# Interface substitutions in a nanobody designed against a DUF982 domain-containing protein

The starting design is a 112-residue nanobody (VHH) that sits against a helical face of its target, a DUF982 domain-containing protein from Mesorhizobium soli. All structures and outcomes described here come from computational prediction, not from experiment.

Target sequence: MTNKRFEQPIAIFVGLGFPRNVDNVWEAYEALVEWNGNRGPMHLMALNLCRNALTNDADIKAAYIAFRAFARSRGILVPDPISGSTMEAAEEWLAA

Starting design: EVQLVESGGGLVQAGGSLRLSCVASGITISNLIMAWYRQPPGNERDWVATIYGGVTIYADSVKGRFTVSRDNAKNTLYLQMNSLEPEDTATYYCWDNTNRIWGQGTLVTVSS

Structure prediction before any mutation:
């Protein structure tokens, strides 16, 4: 369970908006297997790349990037942690 | 029979560019998850890049320098390698992730 860790956790929204950290390949794979939403090309790529990484450390970086892209594509990716002010983040969103 | 055949490897000086090709036969790669891996001499296989549909992802060590692309009419996967460094020296392999098929590999040697 603690093996196959990502260099940085991937935070995602679960259920009614509670953030959850995905810390390793196993957690990412489990989330993809249990996914009840749309299963398109991004889901398939992330699922396969995470499966590869379960048995090969050389594939962990690919799994990380693919899962993060999946989460972004489904609107569940929590934005990168902000070390500064939340006001700066709010201004960025309003300016978009 | 399904085959992936890489070409385009060779000797290049640091700072140079190469384009690798991976020609597929026996399968159509347009809707497959395809990747490039590399194996430096005496080291383990290392992931380089993956492409599926319109999505591409890259290892941090090559991002901004390498570009993976696909020509569906030629059933060919490409890896454009720019700003090559000696650390990029490796045998490069085309990988069909969907069907789990490796190519034969093509050697890239980057001299300083």

Residues are numbered sequentially along each chain, not by an antibody numbering scheme. The binder's CDR2 covers a largely hydrophobic stretch of the target: T50 lies against target M45 and L49, Y52 against P41, L44 and M45, V55 against M42 and M45, and I57 against I65 and A66. In CDR1, I33 meets target L44 and N48. From the framework, W47 rests on target K61, A62 and I65, and Y37 forms a hydrogen bond to D59. In CDR3, N97 and R100 both hydrogen-bond to target N52.

Each round compares a variant with the current lead, the best design so far, from which it is made.

## Round 1: R100H

R100H appears inconsequential for predicted binding. In CDR3, R100 donates a hydrogen bond to target N52, whereas the shorter histidine only grazes that residue. The arginine's bond therefore seems to contribute little, perhaps because binder N97 also engages N52. The starting design remains the current lead.

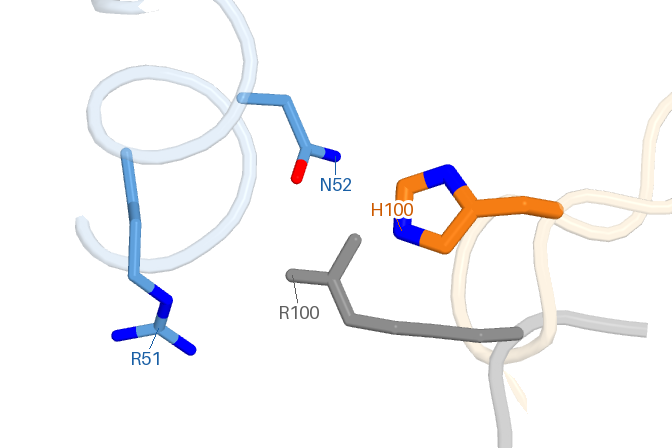
R100H beside target R51 and N52, with the old side chain in gray, the new one in orange and target residues in blue. Each close-up shows one of several predicted models, with close polar atoms joined by dashes; the discussion ignores those that don't recur across predictions.

## Round 2: I33W

For I33W, the prediction is an impairment of binding. The CDR1 isoleucine fits against target L44 and N48, but with tryptophan in its place the binder has no reliably modelled position on the target. A plausible inference is that the rigid indole needs more room than this helix surface allows. I33 is kept.

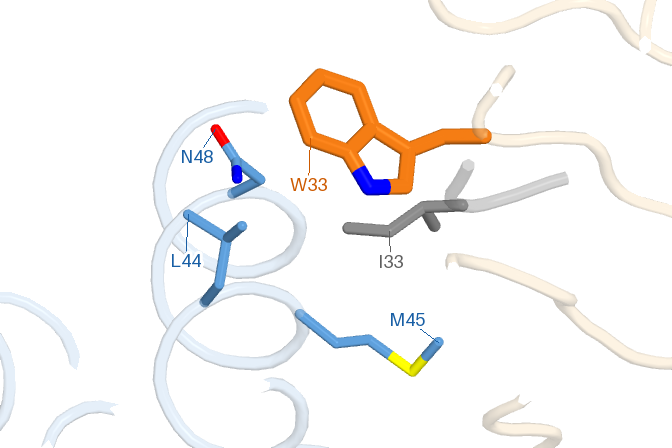
I33W with target L44, M45 and N48.

## Round 3: N97M

With N97M, computed binding deteriorates relative to the current lead. The CDR3 asparagine pairs its amide with target N52. Methionine is longer and has no comparable hydrogen-bonding group, and the variant cannot be docked with confidence. Loss of the polar pairing is a likely cause, and N97 stays.

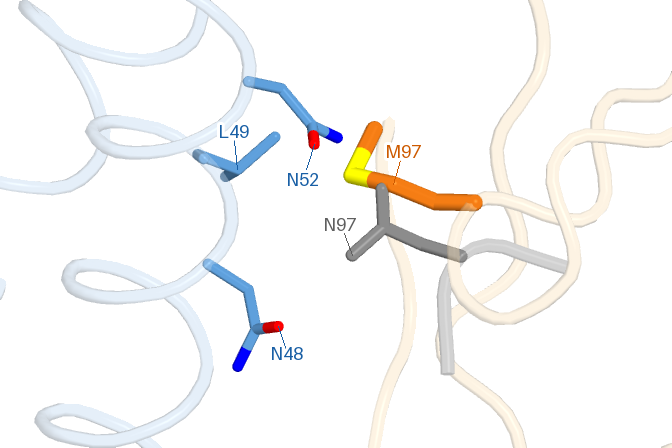
N97M with target N48, L49 and N52.

## Round 4: V55Q/I57V/R100E

Predicted engagement of the target wanes in the V55Q/I57V/R100E variant, whose placement is uncertain. Binder V55, which lies on target M42 and M45, becomes polar. I57, on target I65 and A66, loses a carbon, and R100, bonded to target N52, reverses its charge. Any of these could be costly, and their effects cannot be separated here. None is carried forward.

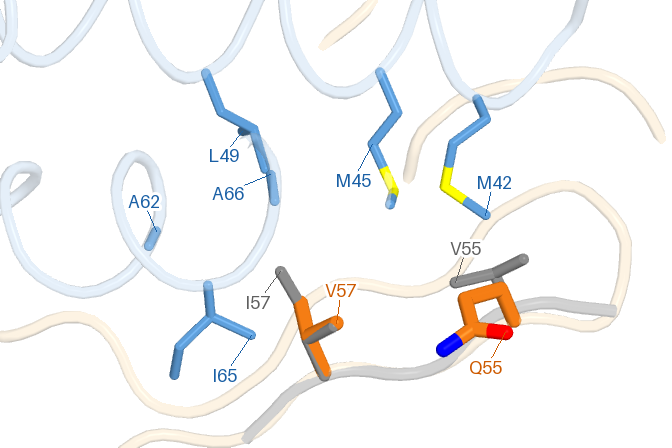
I57V and V55Q with target M42, M45, L49, A62, I65 and A66, the variant laid onto the earlier design's pose.

## Round 5: Y52V

When Y52V is introduced, modelled binding worsens. The CDR2 tyrosine spreads its ring across target P41, L44 and M45, and the valine variant finds no dependable binding arrangement. Valine is hydrophobic but probably too small to cover the same patch, which suggests that surface area matters here. The substitution is dropped.

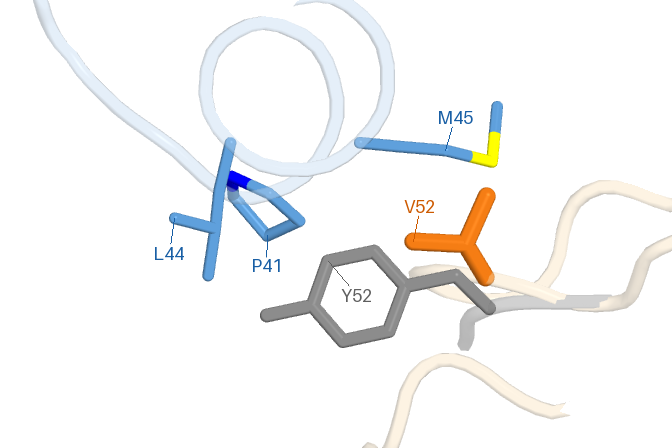
Y52V with target P41, L44 and M45, the variant superimposed on the earlier design's pose.

## Round 6: I57Y

I57Y appears strongly detrimental to predicted binding. Binder I57 nestles against target I65 and A66, and with tyrosine the complex is no longer modelled with confidence. The site may suit a compact aliphatic group while lacking space for a long, flat ring tipped with a hydroxyl. The current lead is unchanged.

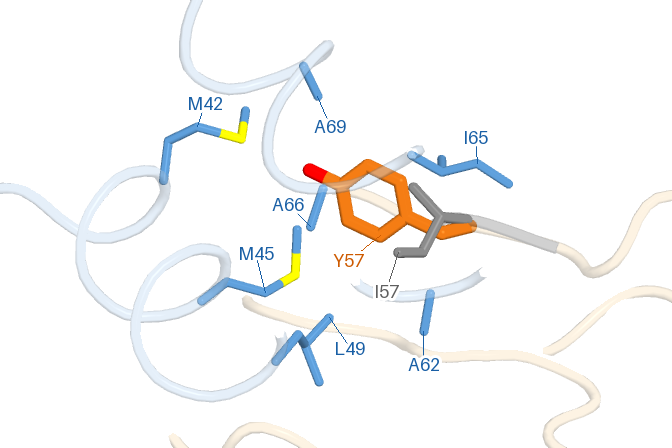
I57Y among target M42, M45, L49, I65, A66 and A69, the variant laid onto the earlier design's pose.

## Round 7: R100P

R100P probably impairs binding, according to the prediction. The hydrogen bond from binder R100 to target N52 cannot be made by proline, and the variant's orientation on the target is unresolved. Since histidine gives up that bond at little cost, the likelier explanation lies in the backbone. Proline restricts its geometry and removes its amide hydrogen, which could distort CDR3. R100 is retained.

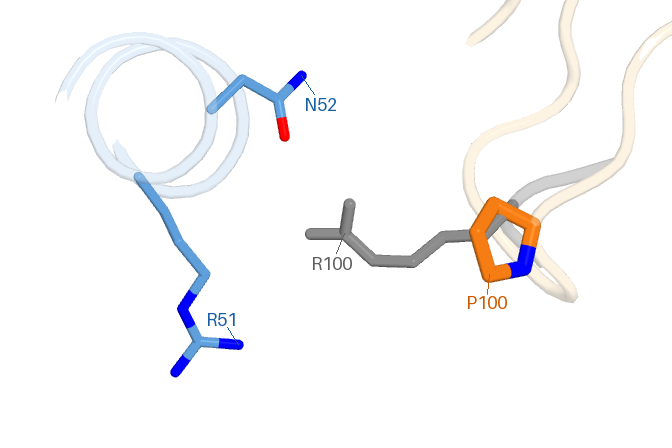
R100P near target R51 and N52, the variant overlaid on the earlier design's pose.

## Round 8: T50L

Under T50L, expected binding falls below that of the current lead. The small threonine in CDR2 sits against target M45 and L49, while the leucine variant yields no trustworthy complex. Leucine would seem a good chemical match for these nonpolar neighbours, so the difficulty is probably its bulk in a confined space. It is not adopted.

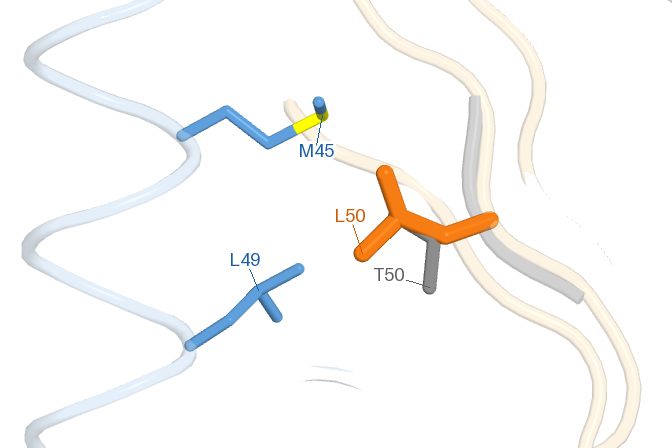
T50L with target M45 and L49, the variant laid onto the earlier design's pose.

## Round 9: V55I

The V55I variant is predicted to engage the target more strongly. Binder V55 contacts target M42 and M45, and isoleucine keeps both while also reaching P41. Its added carbon plausibly buries more of this hydrophobic patch without giving up valine's branching next to the backbone. V55I becomes the current lead, in which binder I57 also contacts target M45.

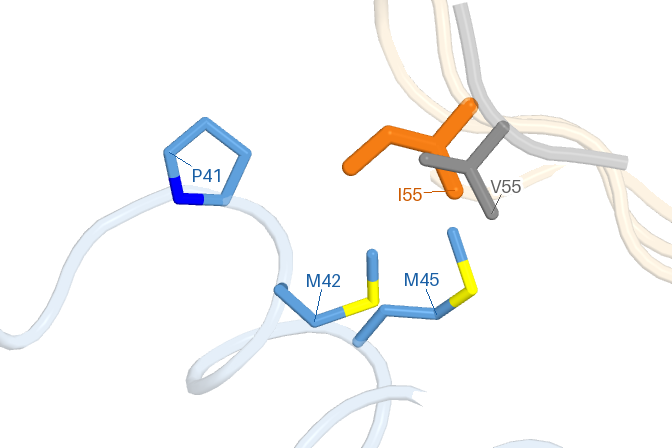
V55I with target P41, M42 and M45.

## Round 10: I55L/I57D/N97Q

With I55L/I57D/N97Q, computed binding worsens sharply, and no well-defined complex emerges. Leucine changes the branching of the binder residue that covers target P41, M42 and M45. Aspartate brings a charge to the position facing target M45, I65 and A66, and glutamine lengthens the amide partner of target N52. Burying a carboxylate is the most obvious chemical liability, but no variant isolates it. The V55I design remains the current lead.

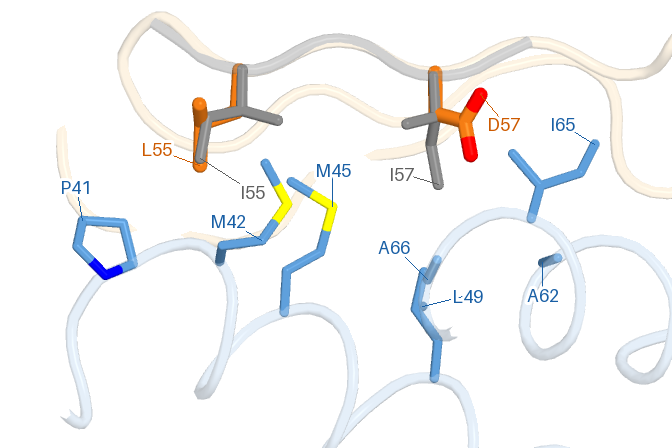
I57D and I55L with target residues including P41, M42, M45, I65 and A66, the variant superimposed on the earlier design's pose.

## Round 11: I57L

I57L appears beneficial to modelled binding. Binder L57 contacts target M45, I65 and A66, just as isoleucine does, so the contacts alone do not explain the gain. The two side chains are the same size, but leucine branches farther from the backbone and may fit this nonpolar site more comfortably. I57L joins V55I in the current lead.

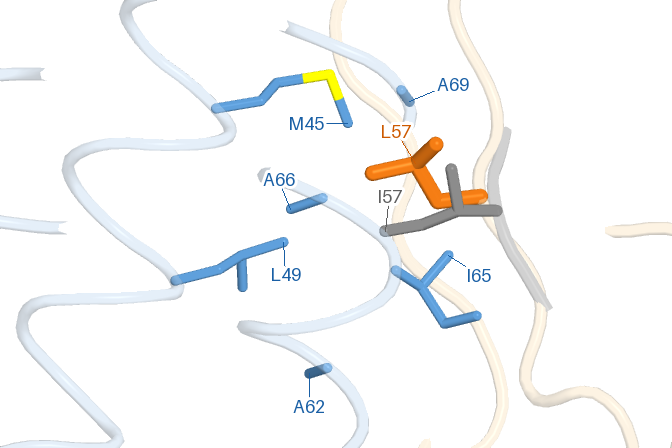
I57L among target M45, L49, A62, I65, A66 and A69.

## Round 12: L32N/T50S/Y52F

For L32N/T50S/Y52F, the prediction is an improvement in binding. Binder position 32, in CDR1, has no persistent contact with the target as either leucine or asparagine. Serine at position 50 only brushes target M45 and L49, against which threonine sits more fully. F52 preserves the tyrosine's coverage of target P41, L44 and M45, so the hydroxyl seems dispensable.

Less crowding at position 50 or a less polar ring at position 52 could help, but the gain can be credited only to the combination. All three substitutions enter the current lead.

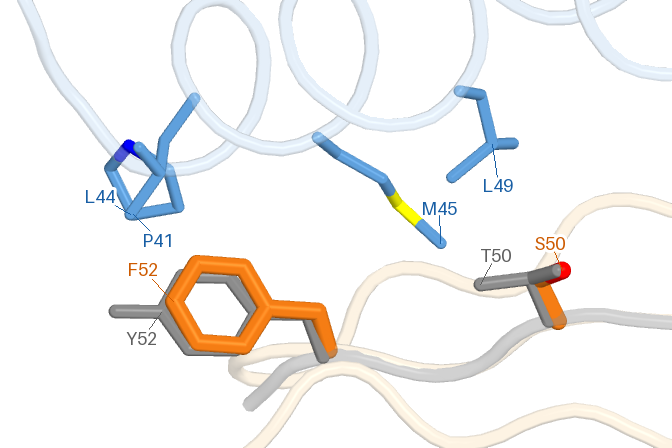
Y52F and T50S with target P41, L44, M45 and L49.

## Round 13: I29L

With I29L, predicted binding holds steady against the current lead. Neither side chain at this CDR1 position makes lasting contact with the target, although contacts shift elsewhere. Binder I33 gains target L44, and binder L57 gains target M42. Meanwhile, target K61 loses both its salt bridge with framework D46 and its contact with W47. These changes may offset one another, and I29 is kept.

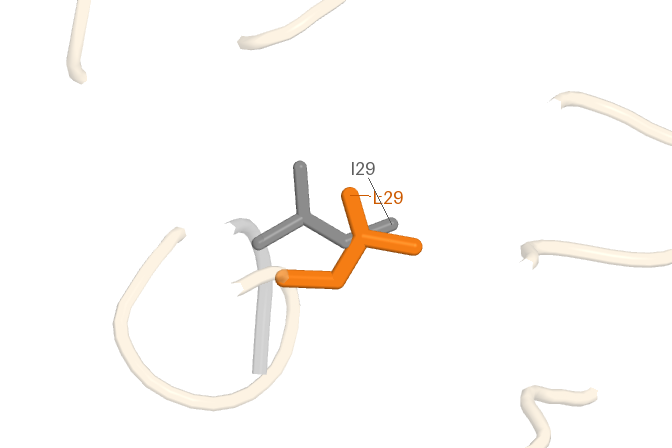
I29L, with no target residue close enough to be drawn.

## Round 14: L57W

Modelled engagement of the target drops steeply in the L57W variant. Binder L57 bridges target M45, I65 and A66, whereas the tryptophan variant cannot be positioned reliably. Together with the tyrosine result, this suggests that the site does not accommodate large aromatic side chains, however much nonpolar surface they offer. L57 stays.

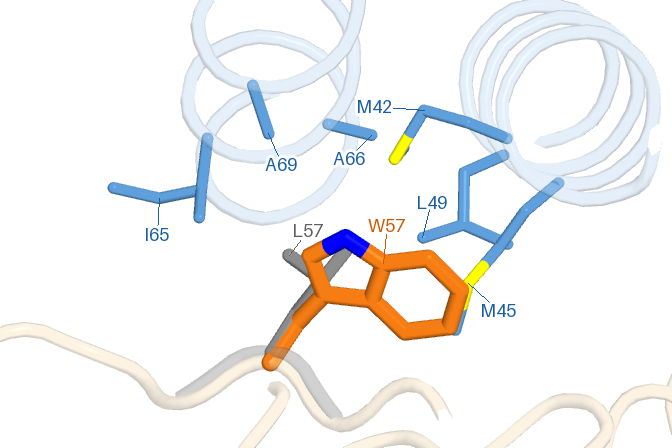
L57W among target M42, M45, L49, I65, A66 and A69, the variant laid onto the earlier design's pose.

## Round 15: L57V

When L57V is introduced, expected binding worsens greatly. Valine retains the leucine's contact with target M45 but loses I65 and A66, apparently being too short to span the site. Binder position 57 thus seems to have a narrow size window, with valine below it and the aromatic residues above it. The current lead keeps leucine.

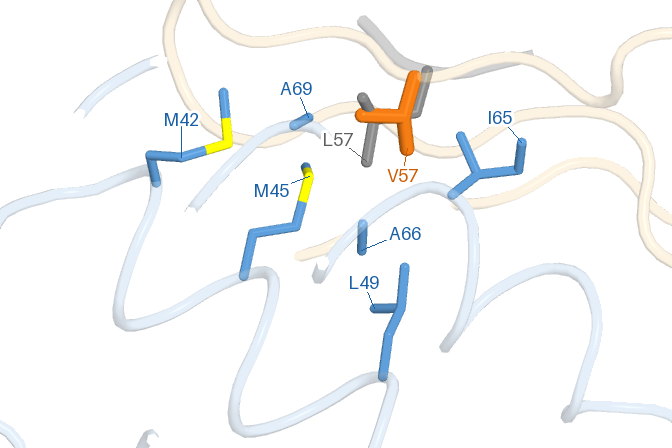
L57V among target M42, M45, L49, I65, A66 and A69.

## Round 16: N97T

N97T appears highly detrimental to computed binding. The hydrogen bond from binder N97 to target N52 gives way to a marginal contact. Threonine is polar, but its hydroxyl sits closer to the backbone than asparagine's amide. Taken with the methionine result, this implies a need for a hydrogen-bonding group with the appropriate reach. N97 is retained.

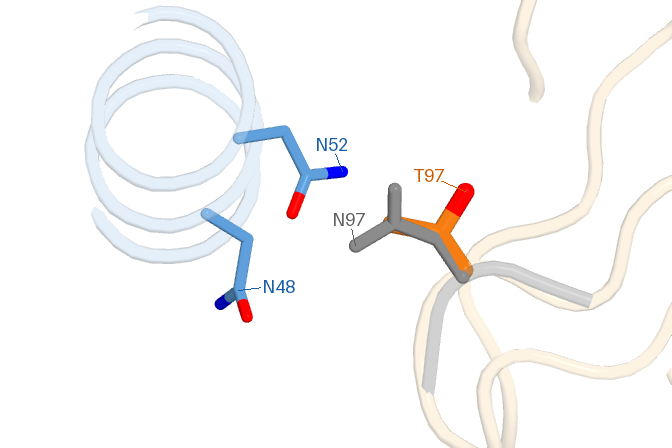
N97T with target N48 and N52.

## Round 17: I55M

I55M is predicted to impair binding. Binder M55 touches the same target residues as isoleucine, namely P41, M42 and M45, so the contacts do not account for the decline. The flexible, unbranched methionine may fit less snugly or lose more conformational freedom on binding. The substitution is not carried forward.

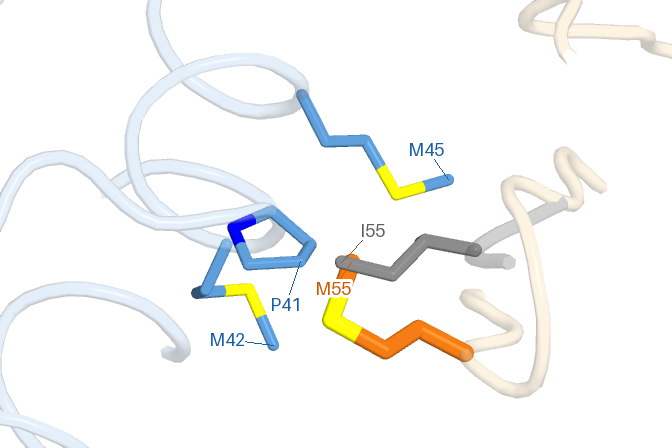
I55M with target P41, M42 and M45.

## The final design

The best design overall is the one from round 12, carrying L32N/T50S/Y52F/V55I/I57L. Its interface is modelled with confidence, and its predicted binding is far better than that of the starting design.

Final sequence: EVQLVESGGGLVQAGGSLRLSCVASGITISNNIMAWYRQPPGNERDWVASIFGGITLYADSVKGRFTVSRDNAKNTLYLQMNSLEPEDTATYYCWDNTNRIWGQGTLVTVSS

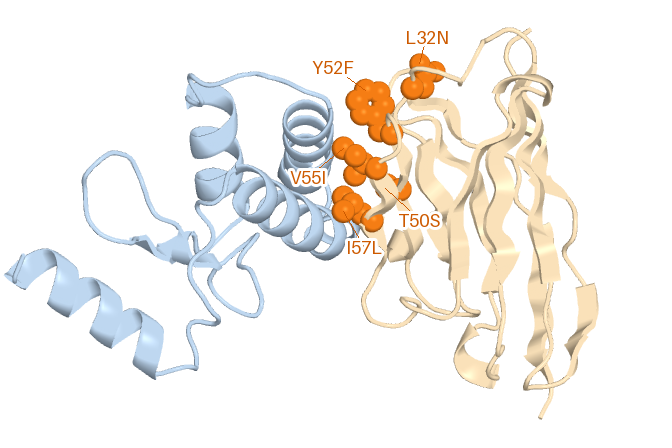
The whole final complex, with the target in pale blue, the binder in pale orange and the side chains that differ from the start as orange spheres.

## What this target wants from a binder

The predictions favor close-fitting hydrophobic side chains in CDR2, gathered around target M45. Binder position 52 does well with an aromatic ring over target P41, L44 and M45, and position 55 with isoleucine against P41, M42 and M45. Position 57 is especially sensitive to size and prefers leucine, which spans target M45, I65 and A66. Position 50 is best kept small, although serine's own contribution is not isolated.

Beside this patch, the predictions favor asparagine at binder position 97, hydrogen-bonded to target N52, and isoleucine over tryptophan at position 33, next to target N48. The framework completes the modelled interface: Y37 hydrogen-bonds to target D59, D46 forms a salt bridge with K61, and W47 rests on K61, A62 and I65. These framework positions are not varied, so their importance is untested. Histidine at binder position 100 and leucine at position 29 make little predicted difference.

The predictions disfavor extra bulk at binder positions 33 and 50, large aromatics at 57, valine at 52 or 57, methionine at 55, methionine or threonine at 97, and proline at 100. Glutamine at 55 and aspartate at 57 also look unsuitable, though each appears only alongside other substitutions.